Scientist: The target is a response regulator from a Verrucomicrobiota bacterium, possibly just one domain of it.

Target: MKSESNQRTVGLMTEGERSLYILVVEDHPDTRRALEMFLQALGHELKLASDVKAALDLAAAGRRFDLLLSDLRLPDGNGWDLLRRLEESGRRPQQAIAISGWSSENDLAKSKGAGFRAHLIKPLAPETLIAALVEVTEAILSEERTEAVQDYTAEIDSSRRTDA

Starting minibinder: MNELVKLFKRLLKAALAFFIAILREYLDDGDGDFSDEEAEERFDRFLDFLENRFERYAERSDDPPELKELFEDTVEELEEEYEEALEEEEQ

Backbone model:
């Protein structure tokens, strides 16, 4: 029941794409609440953090997130460092999107080098965020298909060894 | 039907809240040098985006008259709230 409602909502804006589990990191209270409302209305599941420490605690506490959506400027660090620390702890979300007023070629290169799929420039238009979410969803689905093929191949190899 | 109207109303209000919050943060940071013309253009693109998504969704479902009226009422509400947000930042 709830899953079907989420799919209909996602279909309204993303034409039938998957519901994501998103870690949102944003220190501005009004923007954080607005992102929560918007992403939930799009059919996604969220956990919210206002800084790097809270984000790390949330990532350590539950199942792996599909997406990190993070402001790069945070009160106790930055989003590039956050993603690196998540990777070091084995808790890196499958995909990551950066949101920032920082738009220099160096800043964009740092986001790409840190592993962010997209670096969205403030002020963020809703349609720009949706386009990035579509790209992320396609990447997640493609990776899941690749993992399924690899798992099947490994299972076949193990079976052939046993038979051999 | 009532479920579809609830979903659509929720989405429209969330999109408005998102747009206003991002705009307020941008203006508050002092980096915003939006002309009134540029701000209105961004808002118009946002409304066009919502209308296009509504039309695509309505084409794939029964499109009740009340959904169209809800959209129009919500757009008027969006426009009023947007104007209020801009006036607050200019003062």
């Amino acid at each position: 029941m709830k899953s079907e409602s989420n799919q209909r909502t996602v279909g309204l804006m993303t034409e039938g794409e998957r519901s994501l589990y998103i870690l949102v990191v944003e220190d501005h209270p009004d923007t954080r609440r607005a992102l929560e409302m918007f992403l939930q209305a799009l059919g996604h599941e969220l956990k919210l953090a206002s800084d790097v420490k809270a984000a790390l605690d949330l990532a350590a506490a539950g199942r792996r997130f599909d997406l990190l959506l993070s402001d790069l400027r945070l009160p106790d660090g930055n989003g590039w460092d956050l993603l690196r620390r998540l990777e070091e702890s084995g808790r890196r979300p499958q995909q990551a999107i950066a949101i920032s007023g920082w738009s220099s070629e160096n800043d964009l290169a740092k986001s790409k080098g840190a592993g962010f799929r997209a670096h969205l420039i403030k002020p963020l238009a809703p349609e720009t965020l949706i386009a990035a979410l579509v790209e992320v969803t396609e990447a997640i689905l493609s990776e899941e298909r690749t993992e399924a093929v690899q798992d099947y191949t490994a299972e076949i190899d193990s079976s052939r060894r046993t038979d051999a | 039907m009532n479920e579809l109207v609830k979903l659509f109303k929720r989405l429209l209000k969330a999109a408005l809240a998102f747009f206003i919050a991002i705009l307020r943060e941008y203006l508050d940071d002092g980096d915003g040098d939006f002309s009134d013309e540029e701000a209105e253009e961004r808002f118009d693109r946002f409304l066009d985006f919502l209308e296009n998504r509504f039309e695509r969704y309505a084409e794939r479902s029964d499109d009740p008259p009340e959904l169209k009226e809800l959209f129009e009422d919500t757009v008027e509400e969006l426009e009023e709230e947007y104007e209020e947000a801009l006036e607050e930042e200019e003062q």

How does this design sit?

Colleague: The structures and binding effects here are predictions, not measurements. Along the binder's first helix, L11 lies against target M13, A41 and L42, F18 sits among nonpolar residues around target F38, and I22 and Y26 meet target P123. From the second helix, F46 and F49 cover target P126 and I130, while R53 and R56 form salt bridges with target E15.

Scientist: How does the binder fare with A to V at position 17 and E to L at position 25?

Colleague: It is predicted to fare worse, with no reliable pose. Binder A17 only grazes target A34. Binder E25, although near the acidic target E26 and D71, touches H28, hydrogen-bonds to T31 and pairs with K122. Leucine can make neither polar bond, but either mutation could be responsible.

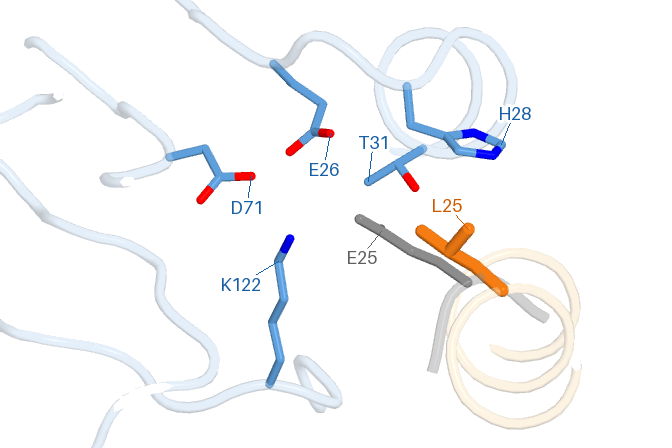
E to L at position 25, with the old side chain gray, the new one orange, and target E26, H28, T31, D71 and K122 blue. Here and below, any dashes link polar atoms that lie close in one sampled model; the text follows the consensus of the predictions, so the two can differ.

Scientist: How does Y to L at position 26 change binding?

Colleague: It erodes predicted binding, leaving the placement uncertain. Binder Y26 rests on target P123. Aromatic rings stack well against proline, and leucine may be a poor substitute for that flat face.

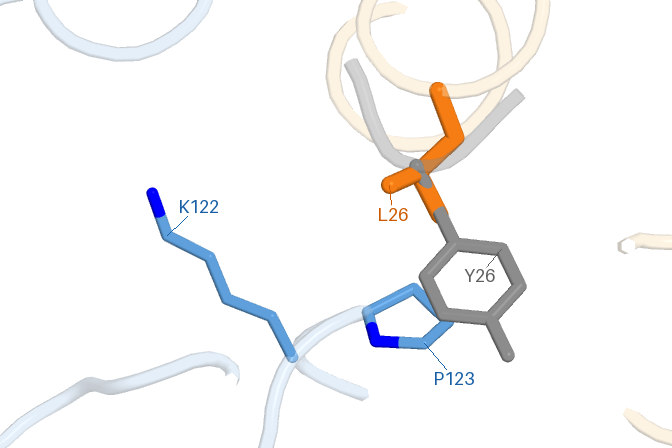
Y to L at position 26, with target K122 and P123.

Scientist: Is F to Y at position 46 deleterious?

Colleague: Yes, it is predicted to be, and no dependable pose emerges. Binder F46 lies against target P126, where an added hydroxyl may be costly to bury.

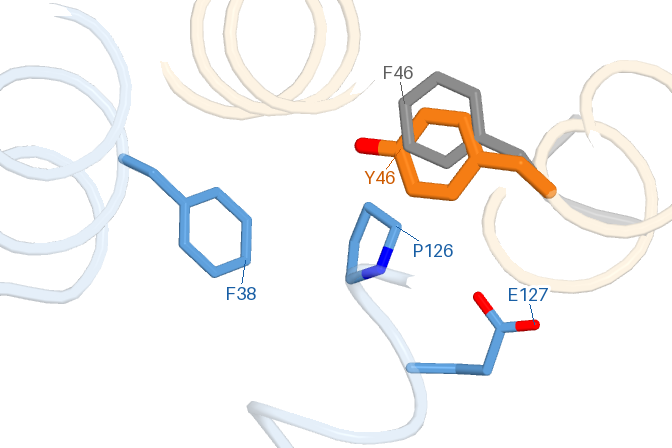
F to Y at position 46, with target F38, P126 and E127.

Scientist: How does A to E at position 15 fare, together with N to E at position 52?

Colleague: The mutant is predicted to fare better and becomes the baseline. Binder position 15 touches target F38 before and after, while position 52 has no lasting contact. Elsewhere, binder F8 and Y57 gain target M13, and binder R60 replaces R53 in bonding to the target L12 backbone. Neither mutation can be credited alone.

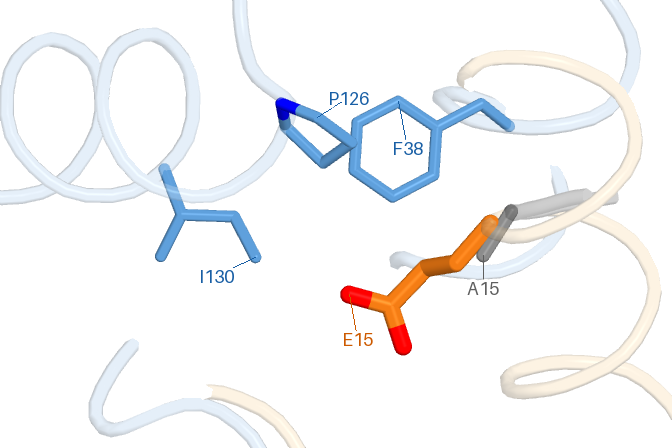
A to E at position 15, with target F38, P126 and I130.

Scientist: What do I to A at position 22 and Y to W at position 26 do to binding?

Colleague: They boost predicted binding greatly, and both are kept. Binder I22 presses on target P123, whereas alanine only brushes P123 and L124. Binder W26 retains the P123 contact, binder R42 joins it, and binder D31 pairs with target R73, though binder L7 and R53 lose some packing. The smaller residue may make room for the broader ring, but their effects are not separated.

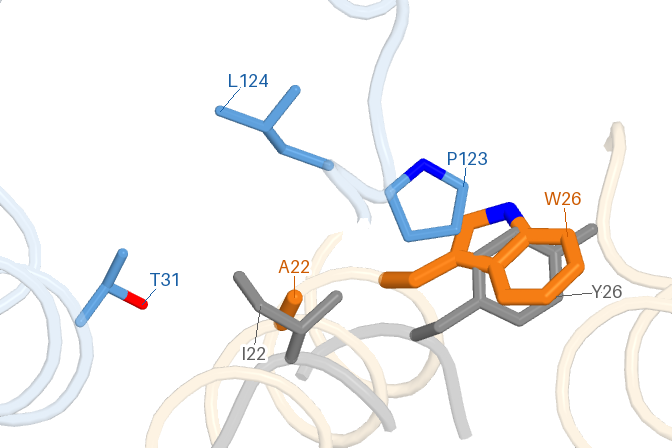
I to A at position 22 and Y to W at position 26, with target T31, P123 and L124.

Scientist: Is L to I at position 11 deleterious?

Colleague: No, it is computed to be advantageous and joins the baseline. Leucine at this stage touches only target A41, while isoleucine also reaches V10, M13 and T14. Branching nearer the backbone seems to suit this largely nonpolar patch, even though the salt bridge to target R73 disappears.

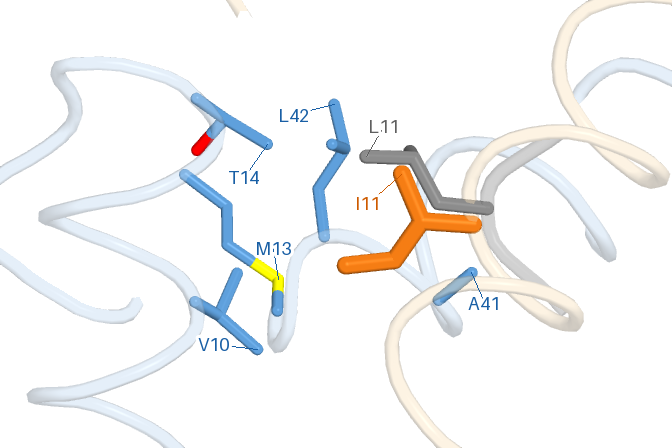
L to I at position 11, with target V10, M13, T14, A41 and L42.

Scientist: How does F to L at position 18 compare with that baseline?

Colleague: It is predicted to fare far worse. Binder F18 contacts target A34, L35, F38, L124, P126 and L129. Leucine keeps all but L129, suggesting that it underfills the pocket.

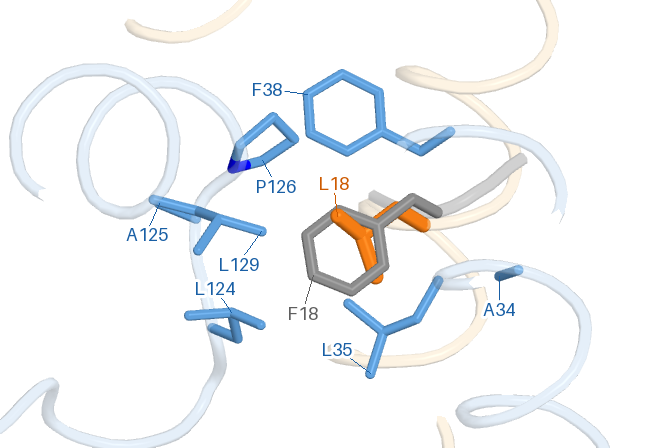
F to L at position 18, with target A34, L35, F38, L124, A125, P126 and L129.

Scientist: How does binding change when F to L at position 18 comes with Y to F at position 57?

Colleague: Modelled binding weakens. Leucine now misses target L124 and L129, and binder position 57, without its hydroxyl, keeps target M13 but loses L12. An underfilled pocket is again plausible.

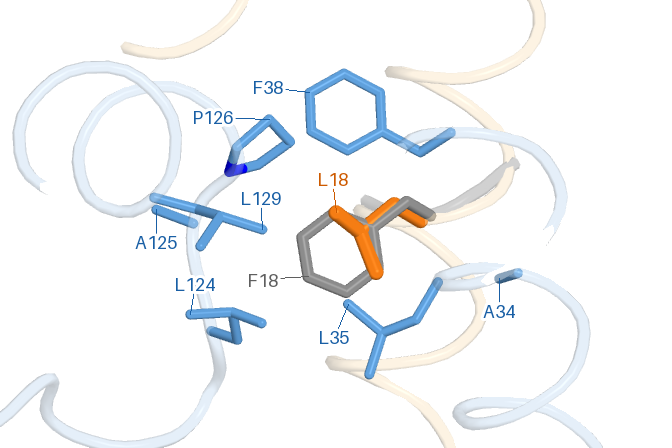
F to L at position 18, among target A34, L35, F38, L124, A125, P126 and L129.

Scientist: Is R to V at position 53 harmful?

Colleague: Yes, severely so in the prediction, which yields no trustworthy pose. Binder R53 lies against target M13 and hydrogen-bonds to its backbone. Valine is much shorter and its side chain cannot donate that bond, which may explain the loss.

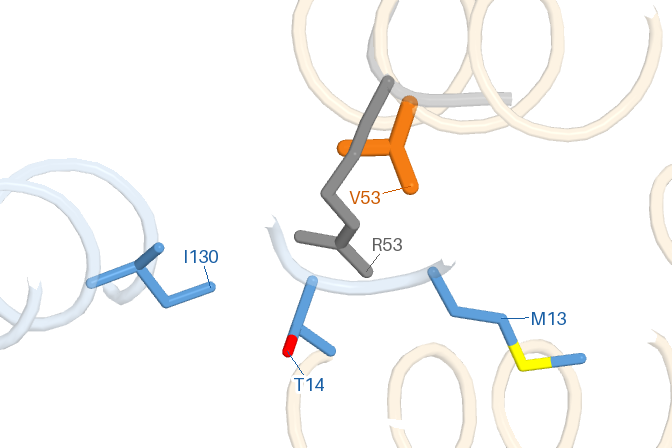
R to V at position 53, laid onto the baseline's pose, with target M13, T14 and I130.

Scientist: How does the mutant with L to K at position 7 and A to I at position 17 fare?

Colleague: Far worse, by prediction. Binder L7 covers target T9, V10 and M13, whereas lysine lies against target E15. Isoleucine only skims target A34 and M37. The binder shifts, and its R56 loses the salt bridge to target E15. Giving up nonpolar packing may hurt, but both mutations are suspects.

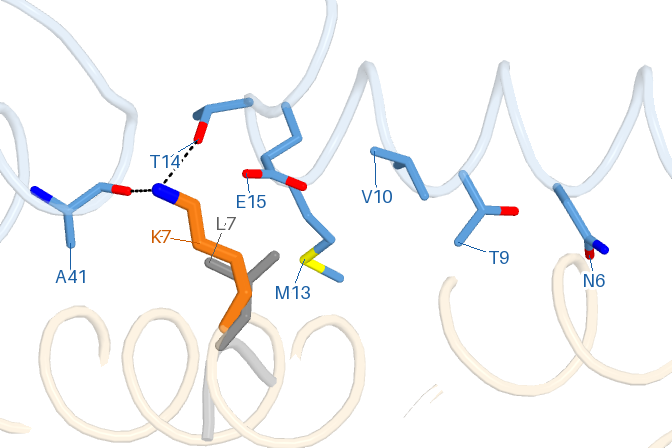
L to K at position 7, with target N6, T9, V10, M13, T14, E15 and A41.

Scientist: What happens to binding with F to L at position 18 plus R to V at position 53?

Colleague: It is expected to erode. The pose moves, leucine misses target L124 and L129, and valine touches target M13 without the hydrogen bond. The contacts don't explain why the pair suffers less than either mutation alone.

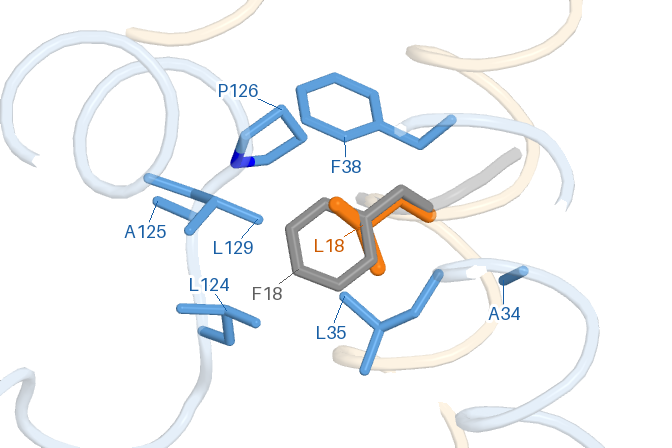
F to L at position 18, beside target A34, L35, F38, L124, A125, P126 and L129.

Scientist: Is F to I at position 18 deleterious alongside F to Y at position 34?

Colleague: Yes, the predicted loss is large. Isoleucine gives up target L35 and L129, while binder position 34, in a loop, has no stable target contact either way. The pocket is the likelier cause, since every replacement for binder F18 falls short of target L129.

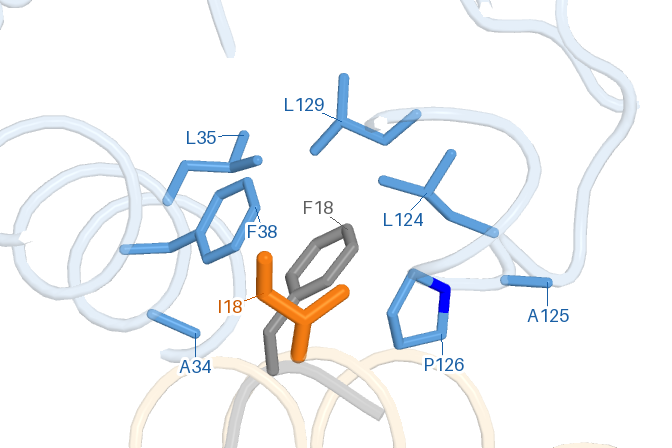
F to I at position 18, with target A34, L35, F38, L124, A125, P126 and L129.

Scientist: How do E to L at position 15 and F to I at position 19 fare together?

Colleague: They are predicted to fare much worse, without a credible pose. In the baseline, binder E15 touches target F38 and P126, and binder F19 also meets P126. Losing a ring against proline may matter, though the glutamate could too.

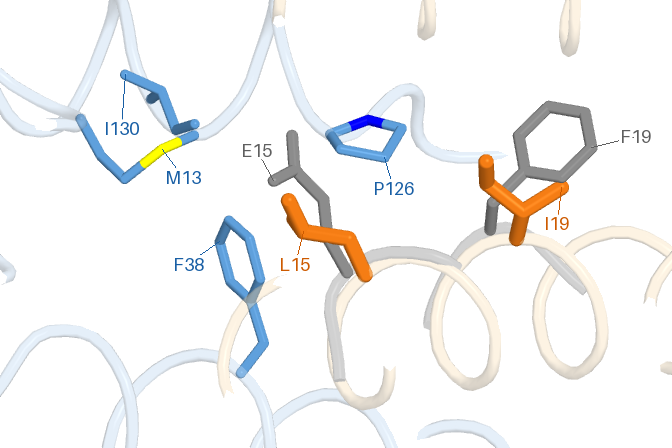
E to L at position 15 and F to I at position 19, with target M13, F38, P126 and I130.

Scientist: How does A to I at position 17 alone change binding?

Colleague: It sharply erodes computed binding. Alanine scarcely reaches target A34, while isoleucine presses on A34 and M37, and binder L7 loses target T9. The bulk may disturb how the helix seats, which would fit the losses in both double mutants that enlarge this position.

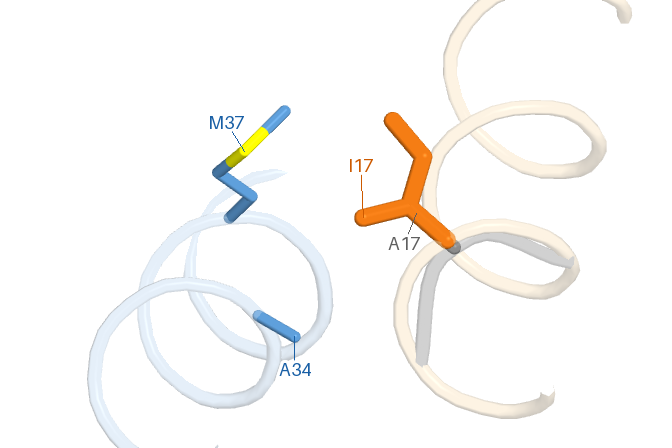
A to I at position 17, with target A34 and M37.

Scientist: Is D to E at position 73 deleterious?

Colleague: No, it is predicted to be about neutral, so the baseline stands. This position on the binder's third helix keeps its charge and makes no persistent target contact. Binder A14 loses target F38, apparently at little cost.

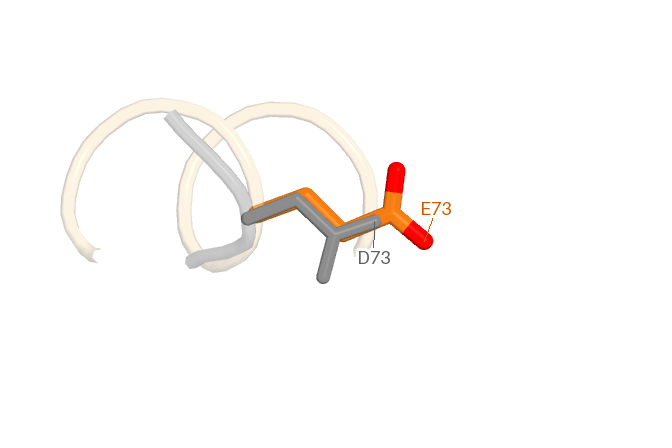
D to E at position 73, with no target residue near enough to draw.

Scientist: Which design is best overall?

Colleague: The one carrying L to I at position 11, A to E at position 15, I to A at position 22, Y to W at position 26 and N to E at position 52. It is predicted to bind far better than the start, with a confidently modelled interface.

Its sequence: MNELVKLFKRILKAELAFFIAALREWLDDGDGDFSDEEAEERFDRFLDFLEERFERYAERSDDPPELKELFEDTVEELEEEYEEALEEEEQ

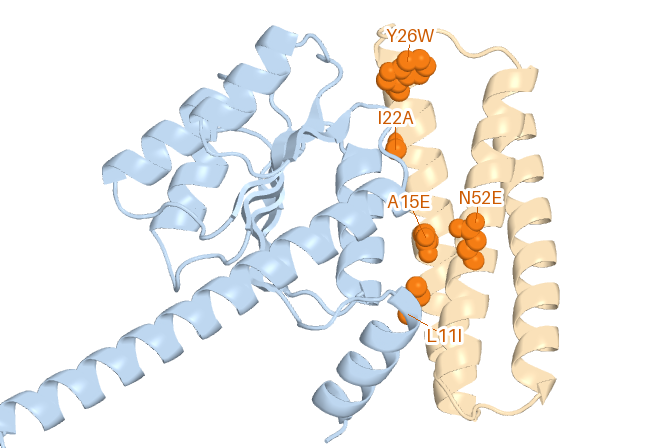
The final complex, with the target pale blue, the binder pale orange and the side chains that differ from the start as orange spheres.

Scientist: What does this target want from a binder?

Colleague: The predictions favor phenylalanine at binder position 18, reaching target L129, and isoleucine at 11, with L7 beside it, against target V10 and M13. They favor aromatic rings on the target's prolines: binder F19 and F46 on P126, and binder W26, paired with a small A22, on P123. In the final design, W26 also hydrogen-bonds to the target K122 backbone.

The favored polar contacts are binder R53 to the target M13 backbone and, on less direct evidence, binder E25 to target K122 and binder R56 to target E15. The glutamates at binder positions 15 and 52 are supported only as a pair. The predictions argue against bulk at binder position 17, leucine or isoleucine at 18, leucine at 26, tyrosine at 46 and valine at 53.